Sequence edits in a minibinder designed against CheW

Target, the chemotaxis protein CheW from a candidate division NC10 bacterium: MSQTPGIASPVLAVLPETAPALRACLFALAGSRFAVDVRSAREVAVFDEITAMPRAPRHLVGVANLRGTVLPITDIRALLGLPEARSARSARTLVLRDGALVAAVVVDTVLGLEPFDEIEPADSPVAARVRCPRQFVAGWIAWAGEMLPLLDVPRVLAALRPTTRADEPAQGGPA

Starting design, a 67-residue minibinder: MKELDFFFNKKDEGILLGFPHIDEDGEEYLYEVFYDEEKNRLKIRITTPKGTYEYYDGEEDNILYLL

Backbone model:
Amino acid sequence: MSQTPGIASPVLAVLPETAPALRACLFALAGSRFAVDVRSAREVAVFDEITAMPRAPRHLVGVANLRGTVLPITDIRALLGLPEARSARSARTLVLRDGALVAAVVVDTVLGLEPFDEIEPADSPVAARVRCPRQFVAGWIAWAGEMLPLLDVPRVLAALRPTTRADEPAQGGPA
Amino acid sequence: MKELDFFFNKKDEGILLGFPHIDEDGEEYLYEVFYDEEKNRLKIRITTPKGTYEYYDGEEDNILYLL
């Protein structure tokens, strides 16, 4: 009836780790901080020479080649209600992906990758303190004493699509 | 909603990235990006109602007066 000595050891307390609800890439832009789900982020890329495109949409800084793949280099400040920046020929970017749509988004810096156990709903009262448009907010996370918007990457990337004649009629009608 | 409504590529045509755009004046543009292996440079083609123009990366000023 004796207990084995050492059973109270840390070995018996070793349990499978609980996976976090979210792993997020955090970044700074125009004095504000944002997060994206790491599954939507491919990499951080710095471009030294961005090829400008005259008459292109204002959010499109230009294009650049990343190891044989040409990416649009985009500035989302206006989309997020932030002050606009001067044009630049180089940029630090976070490459975001939603399916086949890939774009490099200009950031000031990448703060890191962090796990989070809790995500506040996008419609939380905290949204009233932060000016990020709600259509682009997937939720809120607490980091470093503040609540950060977790961006809805599919909606951000969809908003970067080029302007077209959106009301072009369906030619030929129904099949 | 289709990928062709955003950015597209057409590998069989050598187009690494393409997209349409209507500017503030209502003019339609088509941008297409190629990689010129002989020059080791990107080449951009802009199709407008007035014509089709091409330039290499770093030479954007060569076509500004045409647009």

The site on the target comprised a loop running through Met53, Pro54 and Arg55, a nonpolar surface including Val63, Val70, Pro72 and Leu101, and a loop from Arg161 to Arg165. All structures and binding outcomes described here were computed, not measured. Each design was made from the baseline, the best sequence up to that point, and compared with it.

The first edit, E28R, replaced a third-strand glutamate that formed a salt bridge with target Arg165. It was predicted to make binding no different, and the baseline was kept. Arg28 made no lasting target contact, and binder Ile22 also lost touch with Arg165, suggesting that these contacts contributed little.

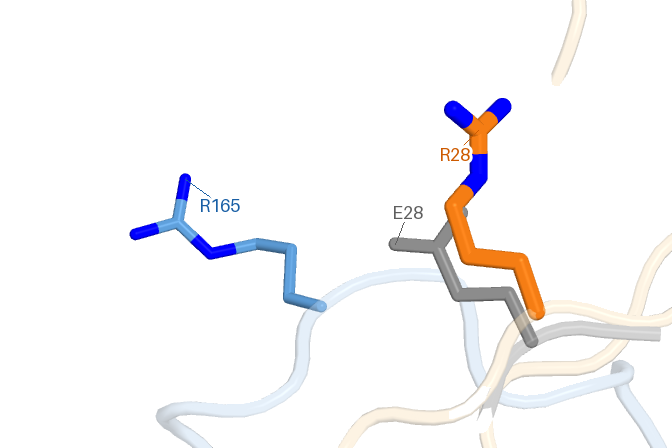
E28R near target Arg165, with the old side chain in gray, the new one in orange and target residues in blue. The close-ups each come from a single predicted structure, whose polar contacts are dashed; the text follows the consensus of the predictions, so the two can differ.

D57H changed a loop aspartate that lay against target Thr51. Predicted binding moved sharply upward, and this design became the baseline. His57 contacted target Glu49 and Thr51 and hydrogen-bonded to Thr51 and the Ile50 backbone. Histidine probably helped by supplying a hydrogen-bonding ring and removing a negative charge near Glu49.

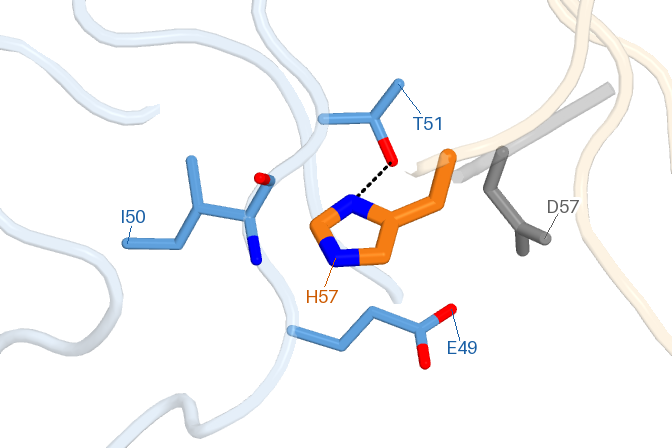
D57H with target Glu49, Ile50 and Thr51.

K2L+L42D altered a loop lysine with no regular target contact and a fourth-strand leucine resting on target Val70. The modeled association was much weaker than in the baseline, and no reliable binding arrangement emerged. A carboxylate would suit that nonpolar surface poorly, although the edits were not separated.

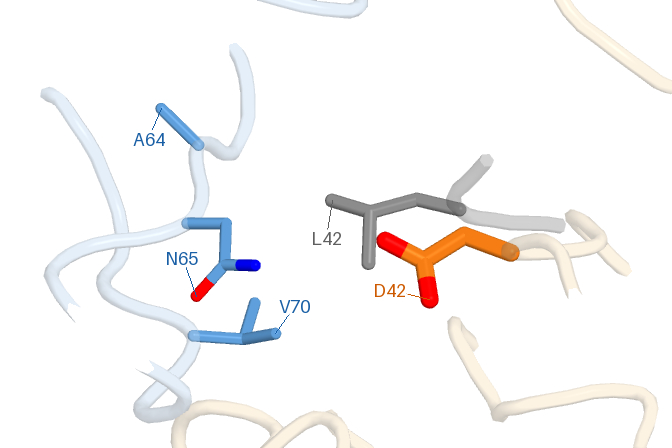
L42D with target Ala64, Asn65 and Val70.

L16P+I22L changed the second strand, where Leu16 touched target Val70, and Ile22 made a backbone hydrogen bond with target Thr163 while lying along Thr163, Thr164 and Arg165. Modeling suggested that the binder lost much of its affinity. Pro16 and binder Leu42 no longer reached Val70, and Leu22 kept only the hydrogen bond. Proline may have distorted the strand, or leucine may have fitted less well than isoleucine.

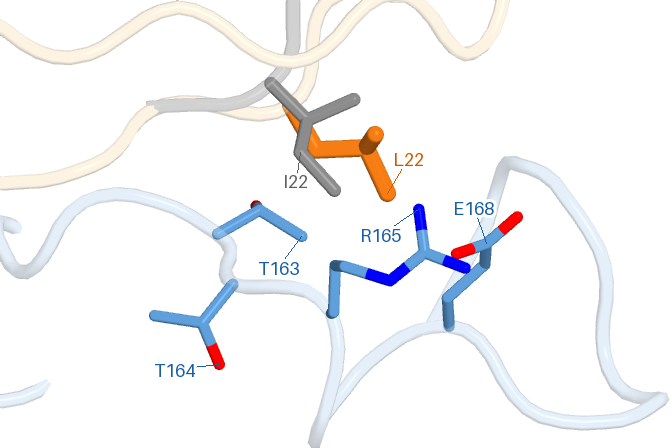
I22L with target Thr163, Thr164 and Arg165.

In H21Q+I63R, the original second-strand histidine contacted target Ala56 and Pro57, and the helical isoleucine contacted target Pro54. Engagement with the target likely faded greatly, and the binder could not be placed with confidence. Either edit could have removed useful packing against these small nonpolar residues.

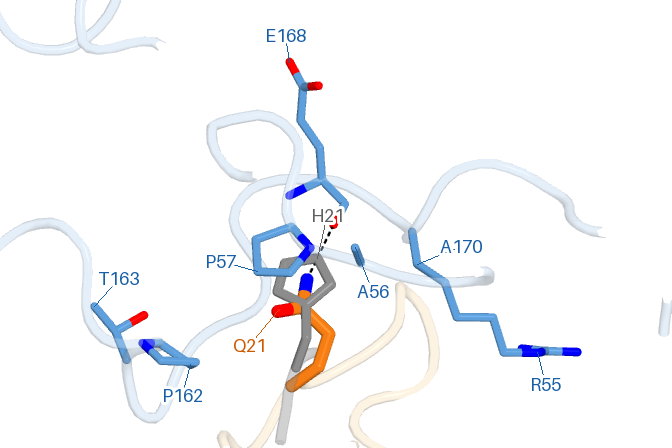
H21Q with target Arg55, Ala56, Pro57 and Thr163.

F6W+F7W enlarged neighboring loop residues: Phe6 touched target Arg161 and Pro162, and Phe7 touched target Pro72, Leu101 and Pro162. With both in place, the binder plausibly bound about the same, and the baseline stood. Trp6 added target Leu160 while Trp7 lost Leu101, so larger rings appeared to be tolerated without net benefit.

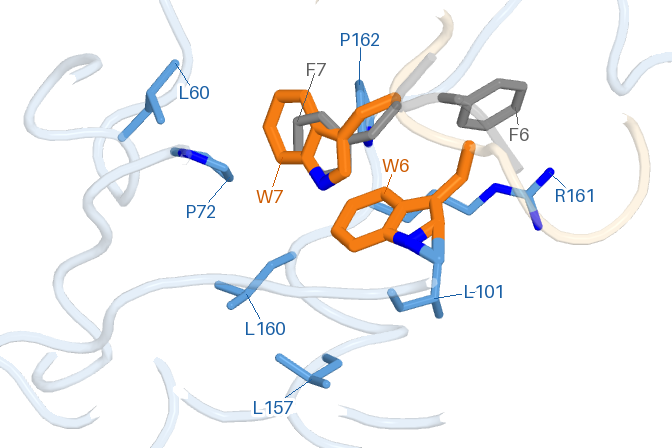
F6W+F7W with target Pro72, Leu101, Leu160, Arg161 and Pro162.

E60A shortened a helical glutamate that contacted target Thr51 and Ala52 and hydrogen-bonded to the Ala52 backbone. The edit was expected to weaken binding. Ala60 touched only target Pro54. Elsewhere, the binder lost the His57 hydrogen bond to target Ile50, the Leu42 contact with target Val70 and the Ile63 contact with Pro54. Glutamate thus probably helped seat the surrounding interface.

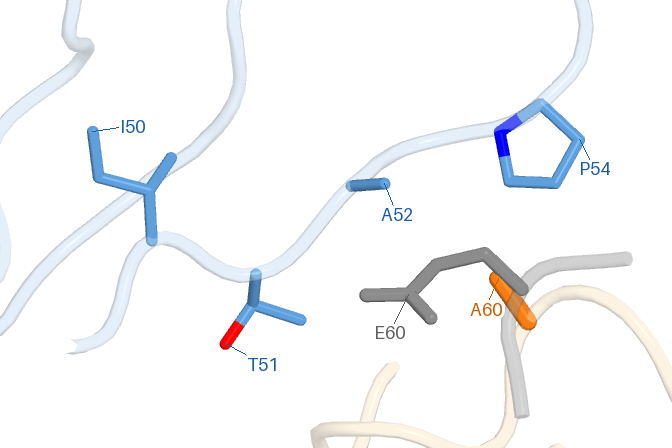
E60A with target Ile50, Thr51, Ala52 and Pro54.

F7L+D23E replaced the ring contacting target Pro72, Leu101 and Pro162, along with a second-strand aspartate that grazed target Arg55. The predicted direction of binding was downward. Glu23 formed a salt bridge with Arg55, but Leu7 missed Pro162. The lost aromatic packing may have outweighed the new charge pair, though neither edit was examined alone.

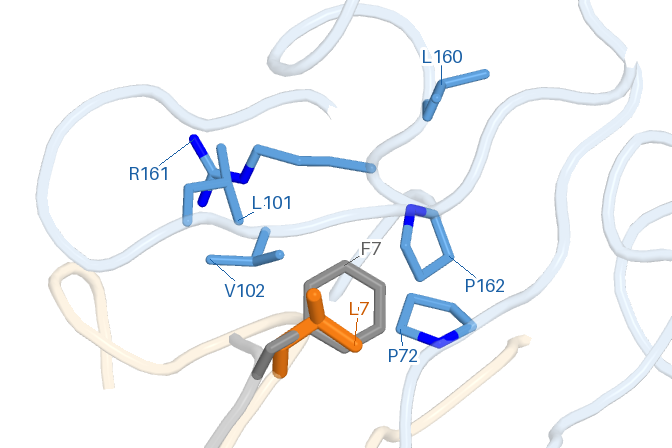
F7L with target Pro72, Leu101 and Pro162.

V33W+H57F changed a third-strand valine touching target Val63 and Val70, and the histidine that hydrogen-bonded to target Ile50 and Thr51. Computed binding was far weaker than in the baseline, with no dependable model of the complex. Tryptophan may have crowded the valines, and phenylalanine could not reproduce the histidine's hydrogen bonds.

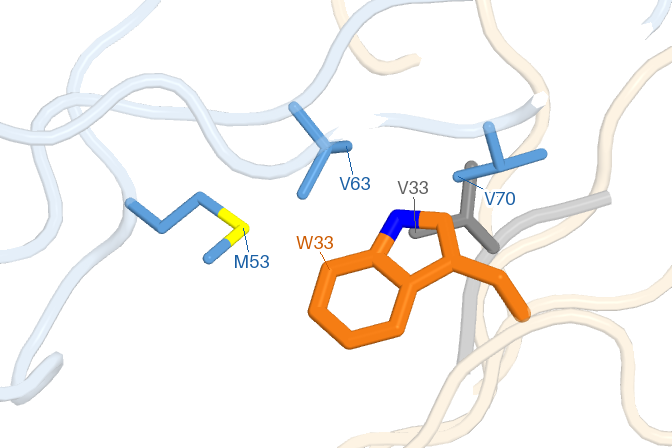
V33W with target Met53, Val63 and Val70.

H21R+L64R replaced the histidine beside target Ala56 and Pro57 and a helical leucine on target Pro54. Modeling indicated a large loss of affinity and left the binder's position uncertain. Added positive charge near target Arg55, or lost packing against the prolines, could have been responsible.

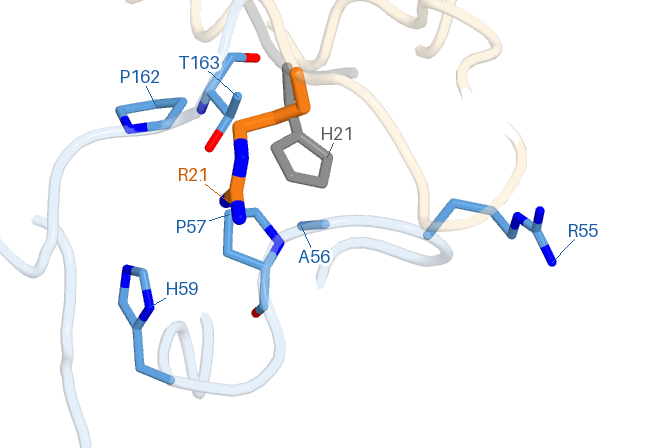
H21R with target Arg55, Ala56 and Pro57.

I22P changed only the isoleucine whose backbone paired with target Thr163. Predicted engagement fell steeply. The binder shifted and Pro22 held no persistent contact, while binder Leu17 left target Val70 and binder His57 lost its hydrogen bond to target Ile50. Proline lacks a backbone amide hydrogen and fits strands poorly, which probably disrupted the pairing.

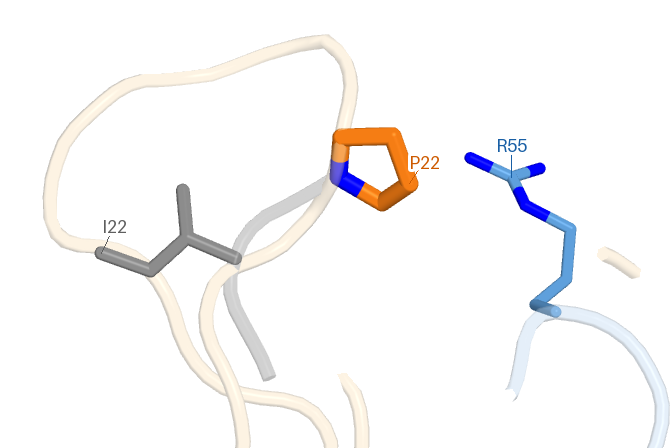
I22P with target Arg55.

I22N+I44E made polar substitutions at that same isoleucine and at a fourth-strand isoleucine contacting target Thr51 and Met53. The binder was predicted to bind much worse, and no convincing complex was obtained. Burying a charge against Met53 would be costly, but reduced packing at binder position 22 could also have contributed.

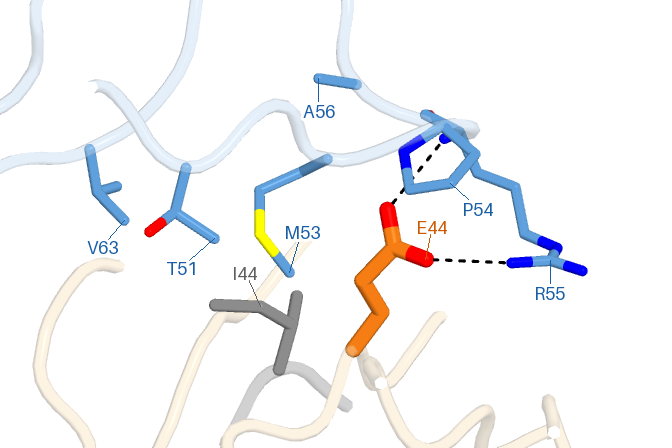
I44E with target Thr51, Met53 and Val63.

F6W alone enlarged the loop ring next to target Arg161 and Pro162. It was expected to leave binding essentially unchanged and was not carried forward. Trp6 kept those contacts and reached target Leu101 and Leu157, but the wider footprint brought no evident gain.

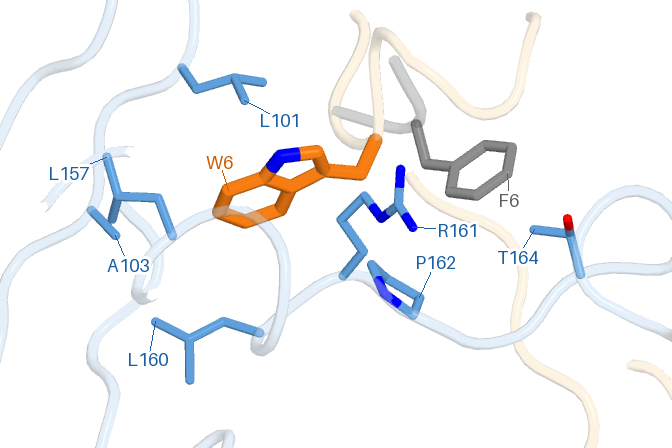
F6W with target Leu101, Leu157, Arg161 and Pro162.

D25E+Y55P altered a loop aspartate without stable target contact and a fifth-strand tyrosine that hydrogen-bonded to the target Ala52 backbone. Predicted binding went strongly downward. Glu25 remained unengaged, and Pro55 touched target Pro54 without the hydrogen bond. Binder Glu28 and Leu42 gained contacts with target Arg165 and Val63, respectively, but binder His57 lost its hydrogen bonds and its contact with target Glu49. Proline probably disturbed the strand leading into His57.

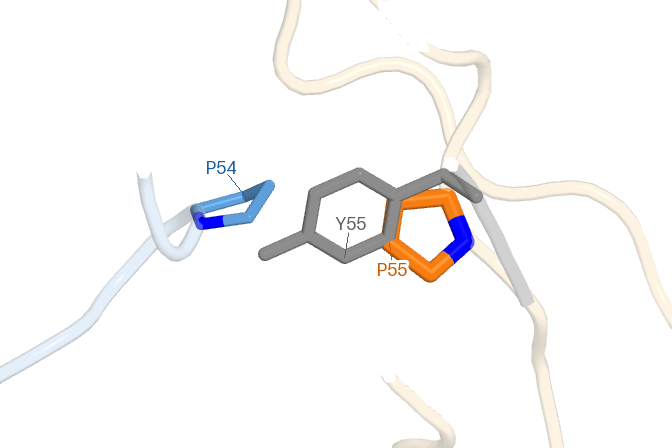
Y55P with target Pro54.

I22K+E60D replaced the isoleucine paired with target Thr163 and the glutamate hydrogen-bonded to target Ala52. The modeled interaction was weaker than in the baseline. Lys22 only brushed Thr163 and Thr164, and binder Pro20 lost target Thr164. Asp60 touched Ala52 and target Pro54 without a hydrogen bond, perhaps being too short. A new contact between binder Leu64 and target Arg55 apparently did not compensate.

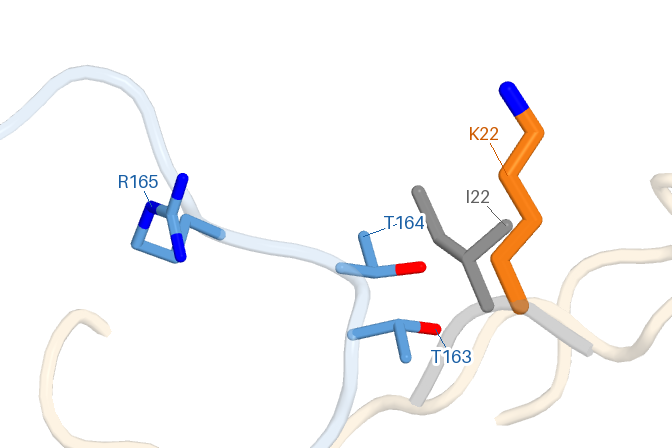
I22K with target Thr163, Thr164 and Arg165.

L4N+L17F changed a loop leucine marginally touching target Arg161 and a second-strand leucine on target Val70 and Pro72. Modeling suggested that the binder gained affinity, and this design became the baseline. Phe17 kept the leucine's contacts and added target Val63, Asn4 skimmed target Asp98 and Leu101, and binder His21 gained a hydrogen bond to the target Thr163 backbone. Fuller coverage of the nonpolar surface was a plausible cause, but neither edit was isolated.

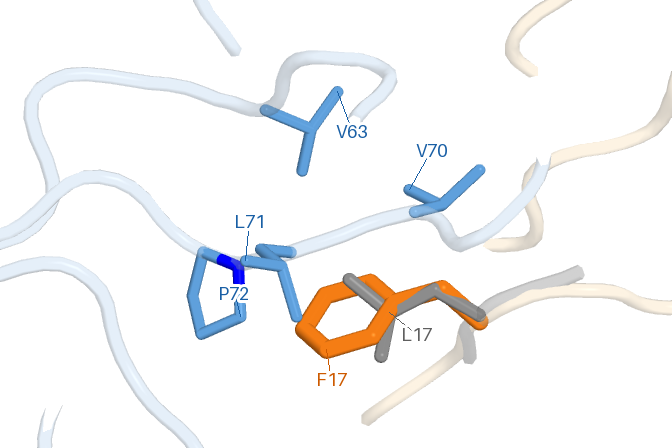
L17F with target Val63, Val70 and Pro72.

F7Y added a hydroxyl to the ring contacting target Pro72, Leu101 and Pro162. Predicted engagement remained about steady, and the baseline was retained. Tyr7 preserved those contacts, and binder His21 gained packing against target Thr163. The hydroxyl seemed to be accommodated without advantage.

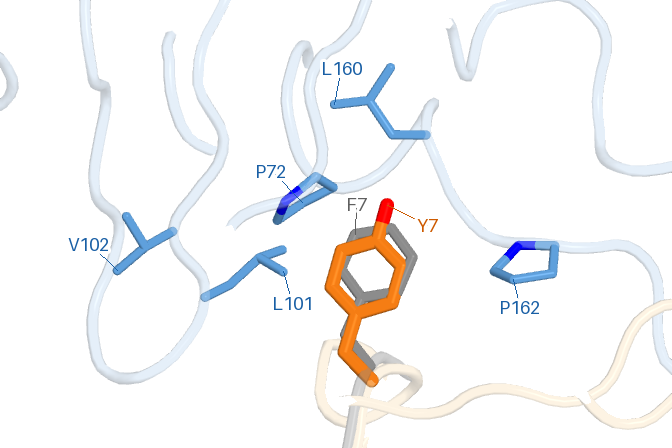
F7Y with target Pro72, Leu101 and Pro162.

The best design overall carried L4N+L17F+D57H. It had a confidently modeled interface and was predicted to bind far better than the starting design.

Final sequence: MKENDFFFNKKDEGILFGFPHIDEDGEEYLYEVFYDEEKNRLKIRITTPKGTYEYYHGEEDNILYLL

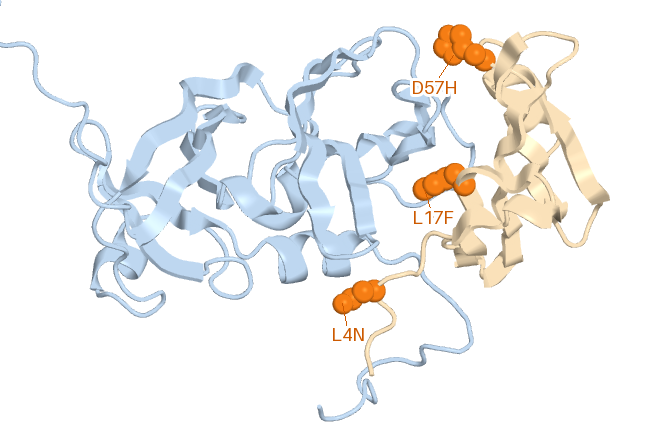
The final complex, with the target in pale blue, the binder in pale orange and side chains that differ from the start as orange spheres.

The predictions favored a nonpolar center flanked by hydrogen bonds to the target's backbone. At the target loop from Glu49 to Ala52, they favored histidine over aspartate at binder position 57, the largest gain, together with Glu60 and probably Tyr55. On the opposite flank, they favored binder Ile22 paired with target Thr163, with binder His21 alongside.

In between, the best model covered target Val63, Val70 and Pro72 with binder Leu16, Phe17, Val33 and Leu42. Binder Phe19, Tyr31 and Ile44 met target Met53, and binder Ile63 and Leu64 met target Pro54, although these positions were either unedited or changed only in pairs. Aromatic residues suited binder positions 6 and 7, near target Leu101 and Pro162, with no predicted advantage over phenylalanine.

The predictions disfavored prolines in the binder's strands, shorter side chains at its position 60, and designs that put charges in place of nonpolar interface residues. Salt bridges appeared secondary: losing the one to target Arg165 made little difference, and a design that added one to target Arg55 was still predicted to bind worse.